Binder design notes: a helical minibinder against a DUF47 family protein

The surface covered by the binder is helical and mostly greasy. Leu12, Phe15, Val19, Tyr22, Met26, Ile30, Leu42, Ile46, Leu56, Ile60 and Ile63 of the target supply most of its nonpolar area. Polar and charged residues are set among them: Arg9 and Lys13 carry positive charge, Glu23, Glu50 and Glu67 negative charge, and Thr49 and Asn53 can hydrogen-bond. The target is a DUF47 family protein from Thermoprotei, and the sequence used may be only one domain of it. Every structure here is a model, and each effect on binding was predicted by scoring those modelled interfaces, not measured.

Target sequence: MDSEVQKTRGYLKSFGISVTMYEDEMIKLIDRIGREDPGAVLSEAIRLTEELNKKLVEIINHIMSIEAELFREMVKRIAQPGR

The starting binder was a 65-residue minibinder of three helices. Its first helix ran from a salt bridge between Lys6 and target Glu50, past Phe17 in a pocket of nonpolar residues, to Phe24 near target Thr8 and Glu67. The second helix placed Ile33, Ile36, Leu40 and Leu43 along the target from Lys13 to Met26, and the third reached Pro38 and Leu42.

Starting binder sequence: MSKVEKIEAIKDNIDAFIELVDKFLSDEDGEEIKEILEELQELLDALAEALESGDPDAIEEILSA

Predicted structure:
């Protein structure tokens, strides 16, 4: 129980770091907009955003898997003697 | 799916993630992360606005904020 909660907390915190790194990359990219084709800069910005979303979905899926496992363990304990 | 629609879907994923933060990090660490995520949603709003504008000068102004 406690280690699964700590894993979940770790996943949530790790995404905060990923967002910070993404924002740093976006600042560098936005600096280029006056020197480069704005359409190309926007396309690269969208690609970076999709990469961040991939990490987001992966983390949500990990946490949902942890929640599903905890729920299944609770159900087993409730369906106890004579199961 | 259009690029604007993709951004809106990503914002929905961020909303779901904020709910998980509220559930599991209901302390000062969670508040810090929620502030970071709210800034991210503001950046995504700017990206969607830039995509809709199509004008190079408007795009530069929107994203420089």
């Amino acid at each position: 129980m406690d280690s699964e909660v700590q894993k979940t907390r770790g996943y949530l915190k790790s995404f905060g770091i990923s967002v910070t790194m993404y924002e740093d990359e976006m600042i560098k990219l936005i600096d280029r907009i006056g020197r480069e084709d704005p359409g190309a800069v926007l396309s690269e910005a969208i690609r970076l955003t999709e990469e961040l979303n991939k990490k987001l979905v992966e983390i949500i899926n990990h946490i949902m898997s942890i929640e599903a496992e905890l729920f299944r363990e609770m159900v087993k304990r409730i369906a106890q003697p004579g199961r | 799916m259009s690029k604007v629609e993709k951004i809106e879907a990503i914002k929905d994923n961020i909303d779901a993630f904020i709910e998980l933060v509220d559930k599991f990090l209901s302390d000062e660490d969670g508040e810090e992360i929620k502030e970071i995520l709210e800034e991210l949603q503001e950046l995504l709003d700017a990206l969607a606005e830039a995509l809709e504008s199509g004008d190079p000068d408007a795009i530069e102004e929107i994203l420089s904020a």

The first round combined three replacements in the binder: alanine in place of Leu20, methionine in place of Leu44 and tyrosine in place of Leu51. For this variant, the predicted binding affinity declined by a large margin. Leu20 had rested against target Ile63, and Leu51 against Leu42 and Ile46, while Leu44 had made only slight contact. The variant's modelled pose was too uncertain to read new contacts from, so the loss cannot be assigned to any one replacement.

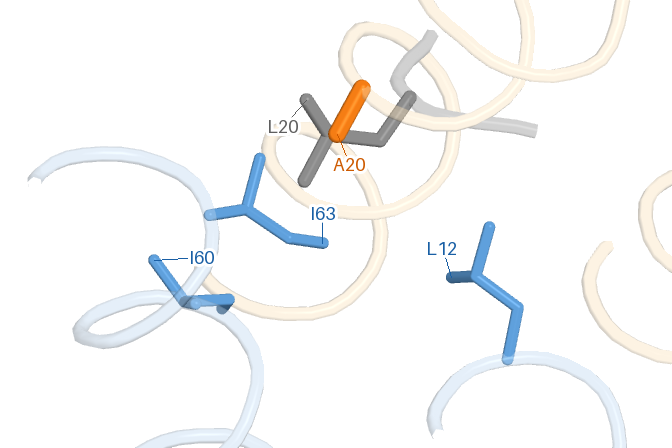
Alanine in place of Leu20, with the old side chain in gray, the new one in orange and target residues Leu12, Ile60 and Ile63 in blue. Here and below, any dashes link polar atoms that lie close in one sampled model; the text counts only contacts that most of the models share.

The next round tested a single replacement, tyrosine in place of Phe24, near the end of the first helix. The predicted interaction between the target and this variant clearly benefited. The phenylalanine had sat against Thr8 and Glu67, with its backbone hydrogen-bonded to Arg9. The tyrosine kept all of that, touched Leu12 as well and added a hydrogen bond to Glu67. A likely reason is that tyrosine keeps the aromatic ring while adding a polar group that suits the acidic neighbor. Tyr24 entered the working design.

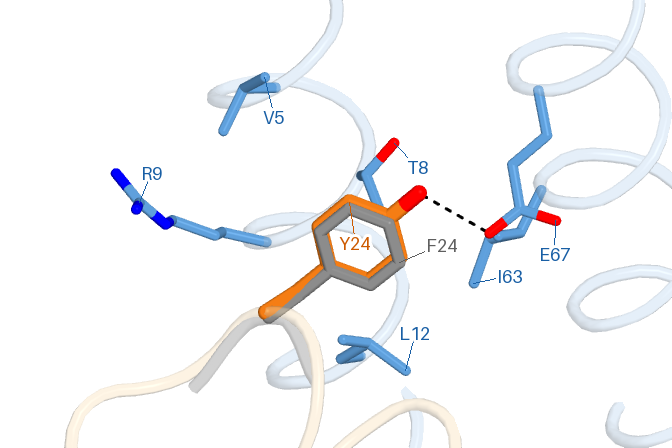
Tyrosine in place of Phe24, shown with target residues Thr8, Arg9, Leu12 and Glu67.

Three replacements followed together: alanine in place of Lys6, alanine in place of Leu20 and glycine in place of Ala50. Model output pointed to badly impaired binding to the target. Lys6 lost its salt bridge with Glu50, and position 50 lost its contact with Leu42. The smaller Ala20 still reached Ile63. Losing a charge pair with Glu50 may have contributed, but the round does not separate the three changes. The working design stayed as it was.

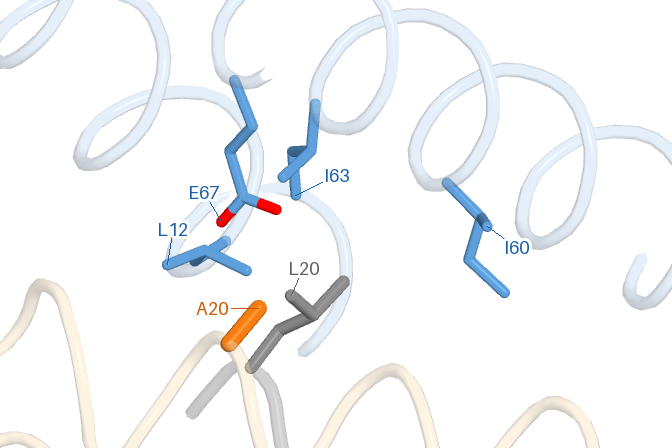
Alanine in place of Leu20, shown with target residues Leu12, Ile60, Ile63 and Glu67.

Tyrosine in place of Phe17 was then tried alone, in the middle of the first helix. The flag on it was a predicted loss of affinity, plain but not extreme. Phe17 lay among Leu12, Phe15, Leu56, Ile59 and Ile60. Tyrosine kept all five contacts and even gained a hydrogen bond to the backbone of Leu12. The contacts alone therefore do not explain the loss; one possibility is that a polar hydroxyl is poorly suited to such nonpolar surroundings. Phe17 was kept.

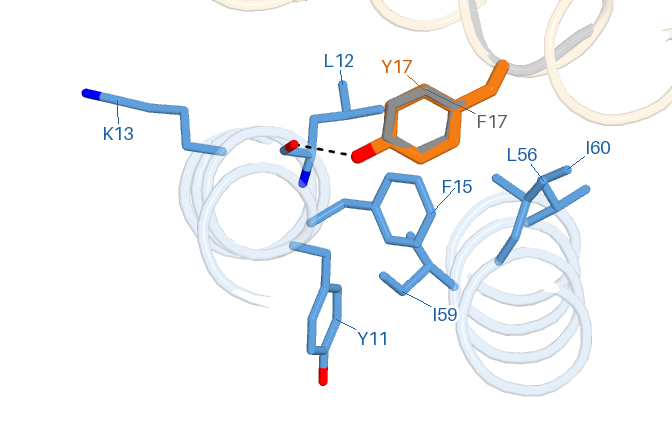
Tyrosine in place of Phe17, shown with target residues Leu12, Phe15, Leu56, Ile59 and Ile60.

Another round put valine in place of Ile14, glycine in place of Ala16 and arginine in place of Tyr24. In our computational screen, this trio was predicted to leave binding about unchanged. Positions 14 and 16 had made only slight contacts. Arg24 formed a salt bridge with Glu67 but no longer touched Leu12 or hydrogen-bonded to Arg9, and the neighboring Lys23 lost its own salt bridge with Glu67. The new charge pair may simply have replaced the old one. None of the three was adopted.

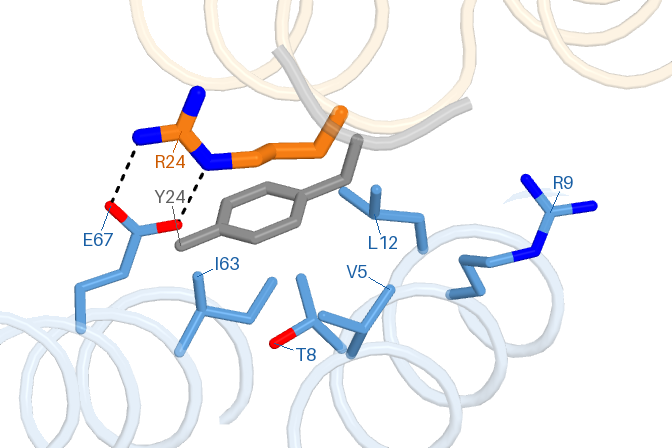
Arginine in place of Tyr24, shown with target residues Thr8, Arg9, Leu12 and Glu67.

Next came lysine in place of Ala16, alanine in place of Ile36 and isoleucine in place of Leu40. For this variant, the predicted binding affinity improved. Lys16 lay more fully against Ile60. Ala36 gave up most of the contact Ile36 had made with Val19, and Ile40 kept Tyr22 but let go of Val19 and Leu52. Elsewhere, Ile33 moved from Lys13 to Phe15. The direct contacts are mixed and do not show which replacement helped. All three were carried forward.

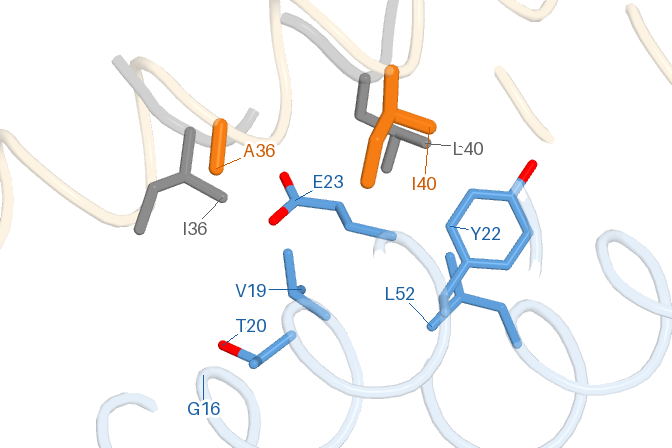
Isoleucine in place of Leu40 and alanine in place of Ile36, shown with target residues Val19, Tyr22, Glu23 and Leu52.

Arginine in place of Phe17, methionine in place of Ile40 and valine in place of Ala50 formed the next set. The predicted interaction with the target suffered severely. Before the change, Phe17 filled its nonpolar pocket, Ile40 met Tyr22 and Ala50 met Leu42. The model of the variant was not dependable enough to describe what replaced them. A charged arginine among nonpolar residues is a plausible problem, though the other two changes could also have contributed. The working design did not change.

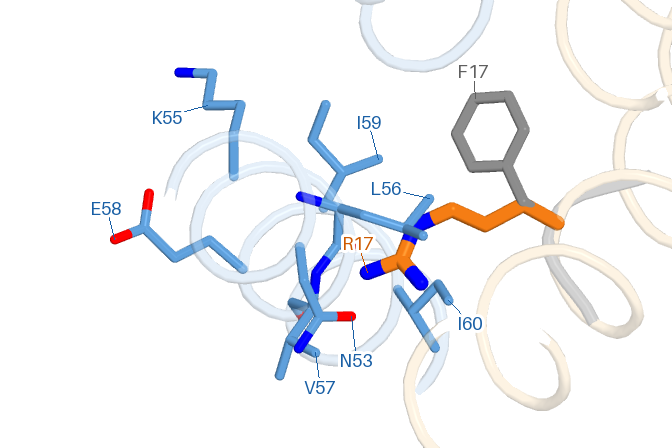
Arginine in place of Phe17, laid onto the earlier design's pose, with target residues Leu56, Val57, Ile59 and Ile60.

A round at the far end of the third helix tested phenylalanine in place of Ser64. Model output indicated impaired binding to the target. Ser64 had only grazed Ile33, and Phe64 found no lasting contact at all, while Ile7 and Leu47 of the binder lost contact with Ile46. The large nonpolar ring apparently gained nothing from the target there. Ser64 stayed.

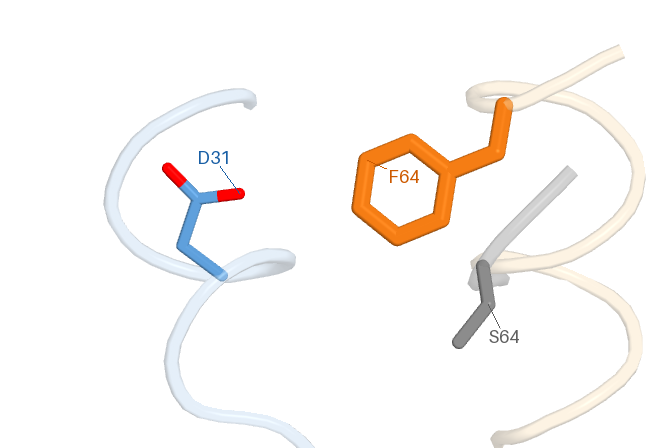
Phenylalanine in place of Ser64, with the old binder laid onto the new pose and target residue Asp31 drawn.

The following round returned phenylalanine in place of Tyr24, with valine in place of Ala36 and lysine in place of Glu52. This combination was flagged for a possible loss of affinity, again a prediction. Phe24 kept its neighbors and the backbone hydrogen bond to Arg9 but lost the hydrogen bond to Glu67. Val36 gained fuller contact with Val19, and position 52 did not touch the target before or after. Losing the Glu67 bond may account for part of the result, but the changes were not separated. Tyr24, Ala36 and Glu52 remained.

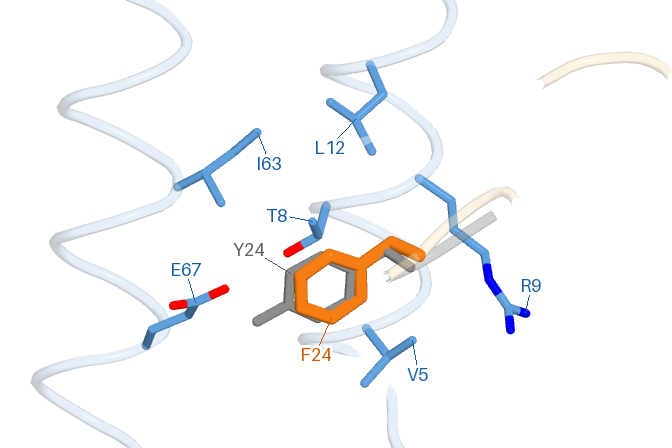
Phenylalanine in place of Tyr24, shown with target residues Thr8, Arg9, Leu12 and Glu67.

Threonine in place of Asn13 was paired with methionine in place of Tyr24. In our computational screen, the pair was predicted to weaken binding greatly. Thr13 kept Leu56 but lost the hydrogen bond to Asn53. Met24 held on to Thr8 alone, without Leu12, Glu67 or the backbone bond to Arg9. Methionine has neither an aromatic ring nor a hydroxyl, which may have mattered, though both positions lost contacts. Neither replacement was kept.

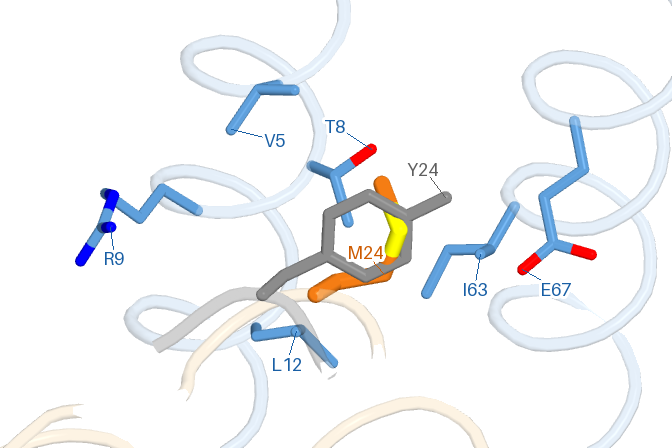
Methionine in place of Tyr24, shown with target residues Thr8, Arg9, Leu12 and Glu67.

Two replacements in the first helix came next: aspartate in place of Lys3 and threonine in place of Ile10. For this variant, the predicted binding affinity improved. Position 3 had made no steady contact, and Asp3 now lay against Ile46. Thr10 kept the contacts of Ile10 with Thr49 and Asn53, and Lys6 settled more closely on Glu50. Threonine's polar group may suit those polar neighbors, but the pair was not tested apart. Both joined the working design.

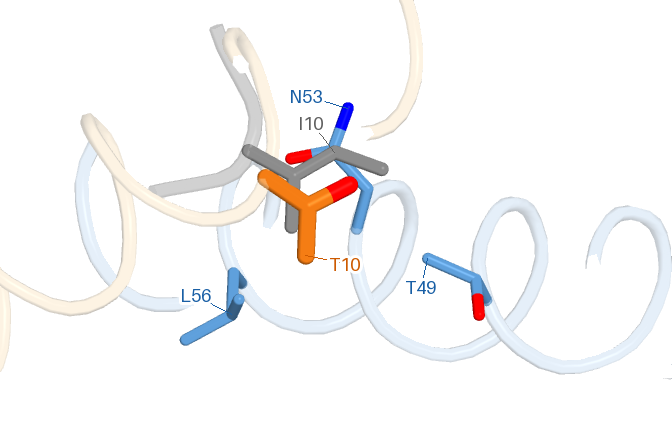
Threonine in place of Ile10, shown with target residues Thr49 and Asn53.

Glutamine in place of Asn13 was tried with leucine in place of Ile33. The predicted interaction with the target was essentially unaffected. Gln13 lost the hydrogen bond to Asn53 but added contact with Val57 to those with Leu56 and Ile60. Leu33 kept Val19 while losing Phe15 and Gly16. Gains and losses may have balanced, since both new side chains stayed close in character to the old ones. The working design kept Asn13 and Ile33.

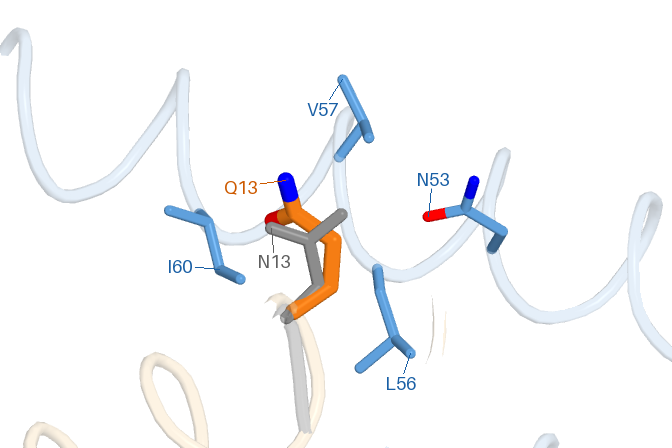
Glutamine in place of Asn13, shown with target residues Asn53, Leu56, Val57 and Ile60.

Lysine in place of Tyr24 was tested alone. Model output gave impaired binding to the target. Lys24 kept Thr8, Leu12 and the backbone hydrogen bond to Arg9, and exchanged the hydrogen bond to Glu67 for a salt bridge. Lys23, however, lost its salt bridge to the same glutamate. With one acid shared by two lysines, the new charge may have added little while the aromatic ring was lost. Tyr24 stayed.

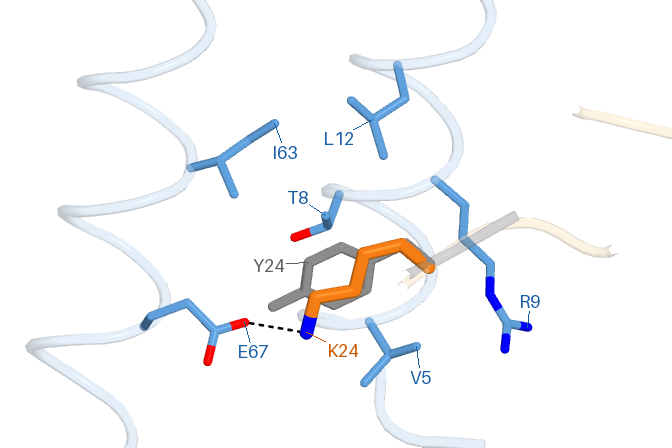
Lysine in place of Tyr24, shown with target residues Thr8, Arg9, Leu12 and Glu67.

Tyrosine in place of Phe17 then returned, this time with histidine in place of Tyr24. The flag was a predicted loss of affinity. Tyr17 again kept its nonpolar neighbors and bonded to the backbone of Leu12. His24 kept the hydrogen bond to Glu67 but lost the backbone one to Arg9, and Ile33 lost Phe15 and Val19. Tyrosine at 17 had also done worse alone, so it probably contributed here; the share due to histidine is unknown. Both replacements were dropped.

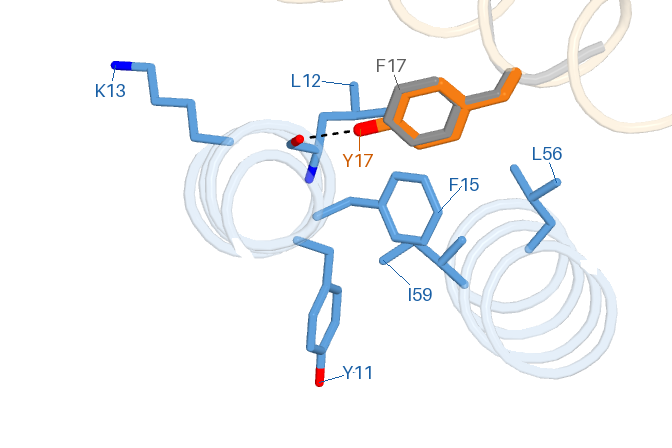
Tyrosine in place of Phe17, shown with target residues Leu12, Phe15, Leu56 and Ile59.

Phenylalanine in place of Leu25, in the loop after the first helix, was joined by valine in place of Ile33. In our computational screen, this pair was predicted to weaken binding greatly. Phe25 touched the same Arg9, Leu12 and Lys13 as the leucine had. Val33 lost all steady contact with Phe15, Gly16 and Val19, perhaps because the shorter side chain could not reach them. The larger ring at 25 cannot be cleared of blame. The working design was unchanged.

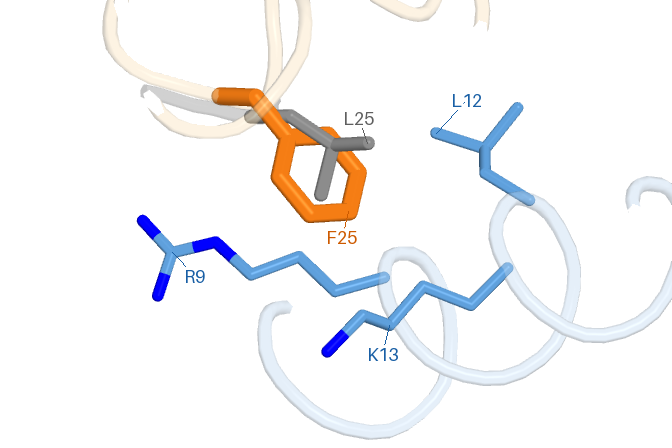
Phenylalanine in place of Leu25, shown with target residues Arg9, Leu12 and Lys13.

Lysine in place of Phe17 was a single replacement. For this variant, the predicted binding affinity declined sharply. Lys17 kept Leu56 and touched Val57 but lost Leu12, Phe15 and Ile59. The whole modelled pose shifted, and Lys6 lost its salt bridge with Glu50. A positive charge is a poor match for a nonpolar pocket, which probably explains much of the fall. Phe17 was retained.

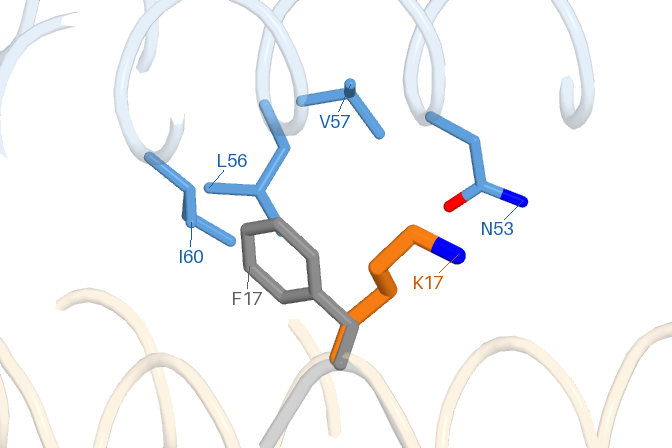
Lysine in place of Phe17, with the old binder laid onto the new pose and target residues Asn53, Leu56, Val57 and Ile60.

Serine in place of Tyr24 was combined with isoleucine in place of Leu43. The predicted interaction with the target suffered heavily. Ser24 kept only the hydrogen bond to Glu67, losing Thr8, Leu12 and the backbone bond to Arg9, and Ile43 had much less contact with Met26. The small serine offers little surface to replace a tyrosine ring, a likely part of the loss. Neither replacement was adopted.

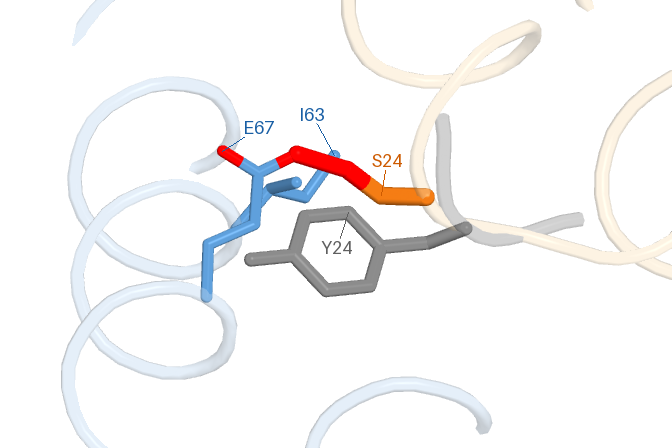
Serine in place of Tyr24, with the old binder laid onto the new pose and target residues Ile63 and Glu67.

Isoleucine in place of Leu51 was tested alone near the end of the second helix. Model output suggested nearly unaltered binding to the target. Ile51 rested against Leu42 and Ile46 just as the leucine had, as might be expected of two nonpolar side chains of equal size. Leu51 was left in place.

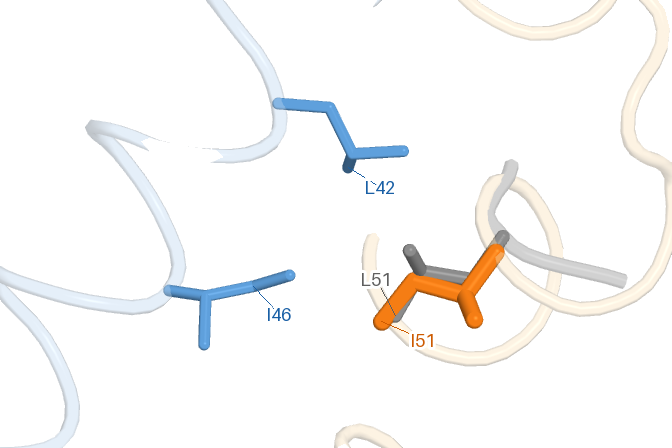
Isoleucine in place of Leu51, shown with target residues Leu42 and Ile46.

The last round joined phenylalanine in place of Tyr24, valine in place of Ile33 and glutamate in place of Leu44. The flag was a large predicted loss of affinity. Phe24 lost the hydrogen bond to Glu67, and Val33 kept only slight contact with Gly16. Glu44 stayed against Thr49 and gained a hydrogen bond to it. That bond evidently did not offset the rest, and the shorter valine may again have been costly, though the three effects cannot be separated.

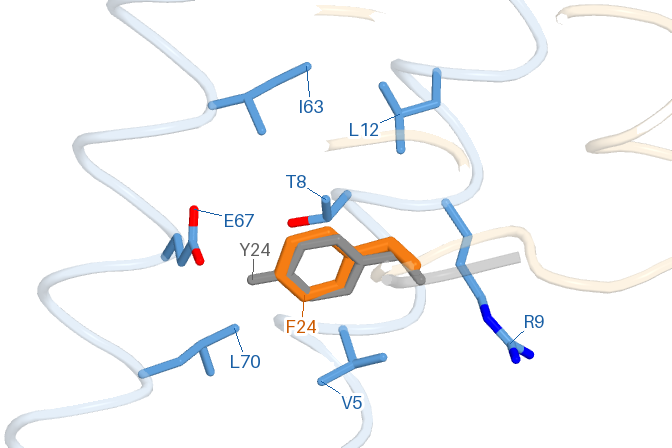
Phenylalanine in place of Tyr24, shown with target residues Thr8, Arg9, Leu12 and Glu67.

The best design overall was therefore the one that emerged from the round with Asp3 and Thr10. It also carried Lys16, Tyr24, Ala36 and Ile40, and was predicted to bind far better than the starting binder.

Final binder sequence: MSDVEKIEATKDNIDKFIELVDKYLSDEDGEEIKEALEEIQELLDALAEALESGDPDAIEEILSA

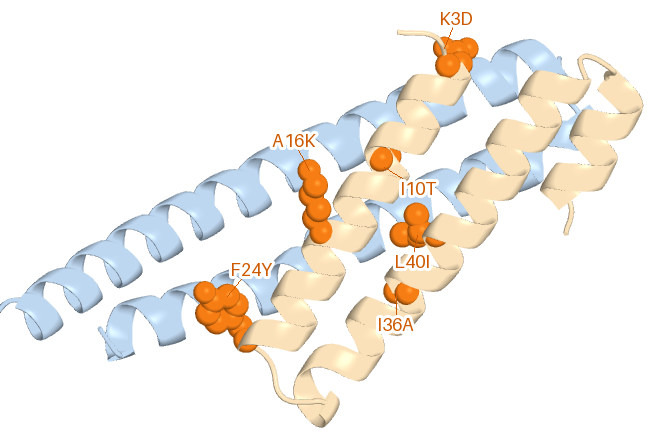
The whole final complex, with the target in pale blue, the binder in pale orange and the side chains that differ from the start as orange spheres.

Taken together, the predictions favor a binder that fills the target's nonpolar surface and places polar groups only where the target can answer them. Position 17 is the clearest case: it favors phenylalanine against Leu12, Phe15, Leu56 and Ile59. Tyrosine was worse there and lysine far worse, each tested alone, and the set containing arginine also fell far. Position 24 favors tyrosine, which combines an aromatic ring with a hydrogen bond to Glu67. Lysine was worse on its own, and the sets with methionine or serine fell far; arginine came out level, but only alongside other changes.

Position 33 seems to want a longer nonpolar side chain facing Phe15 and Val19. Leucine was tolerated in a pair, while both sets with valine did much worse. Position 51 accepts leucine or isoleucine against Leu42 and Ile46. Lys6 opposite Glu50 and Leu20 near Ile63 look worth keeping, though they were only changed in company. The hydrogen bond from position 13 to Asn53 appears dispensable, since a pair including glutamine held level without it. The gains from Asp3 with Thr10, and from Lys16, Ala36 and Ile40, belong to those sets and not to any single member. What the predictions advise against is charge in the pocket around position 17, loss of the ring at position 24, and a bulky nonpolar residue at position 64, where the target offers it no steady contact.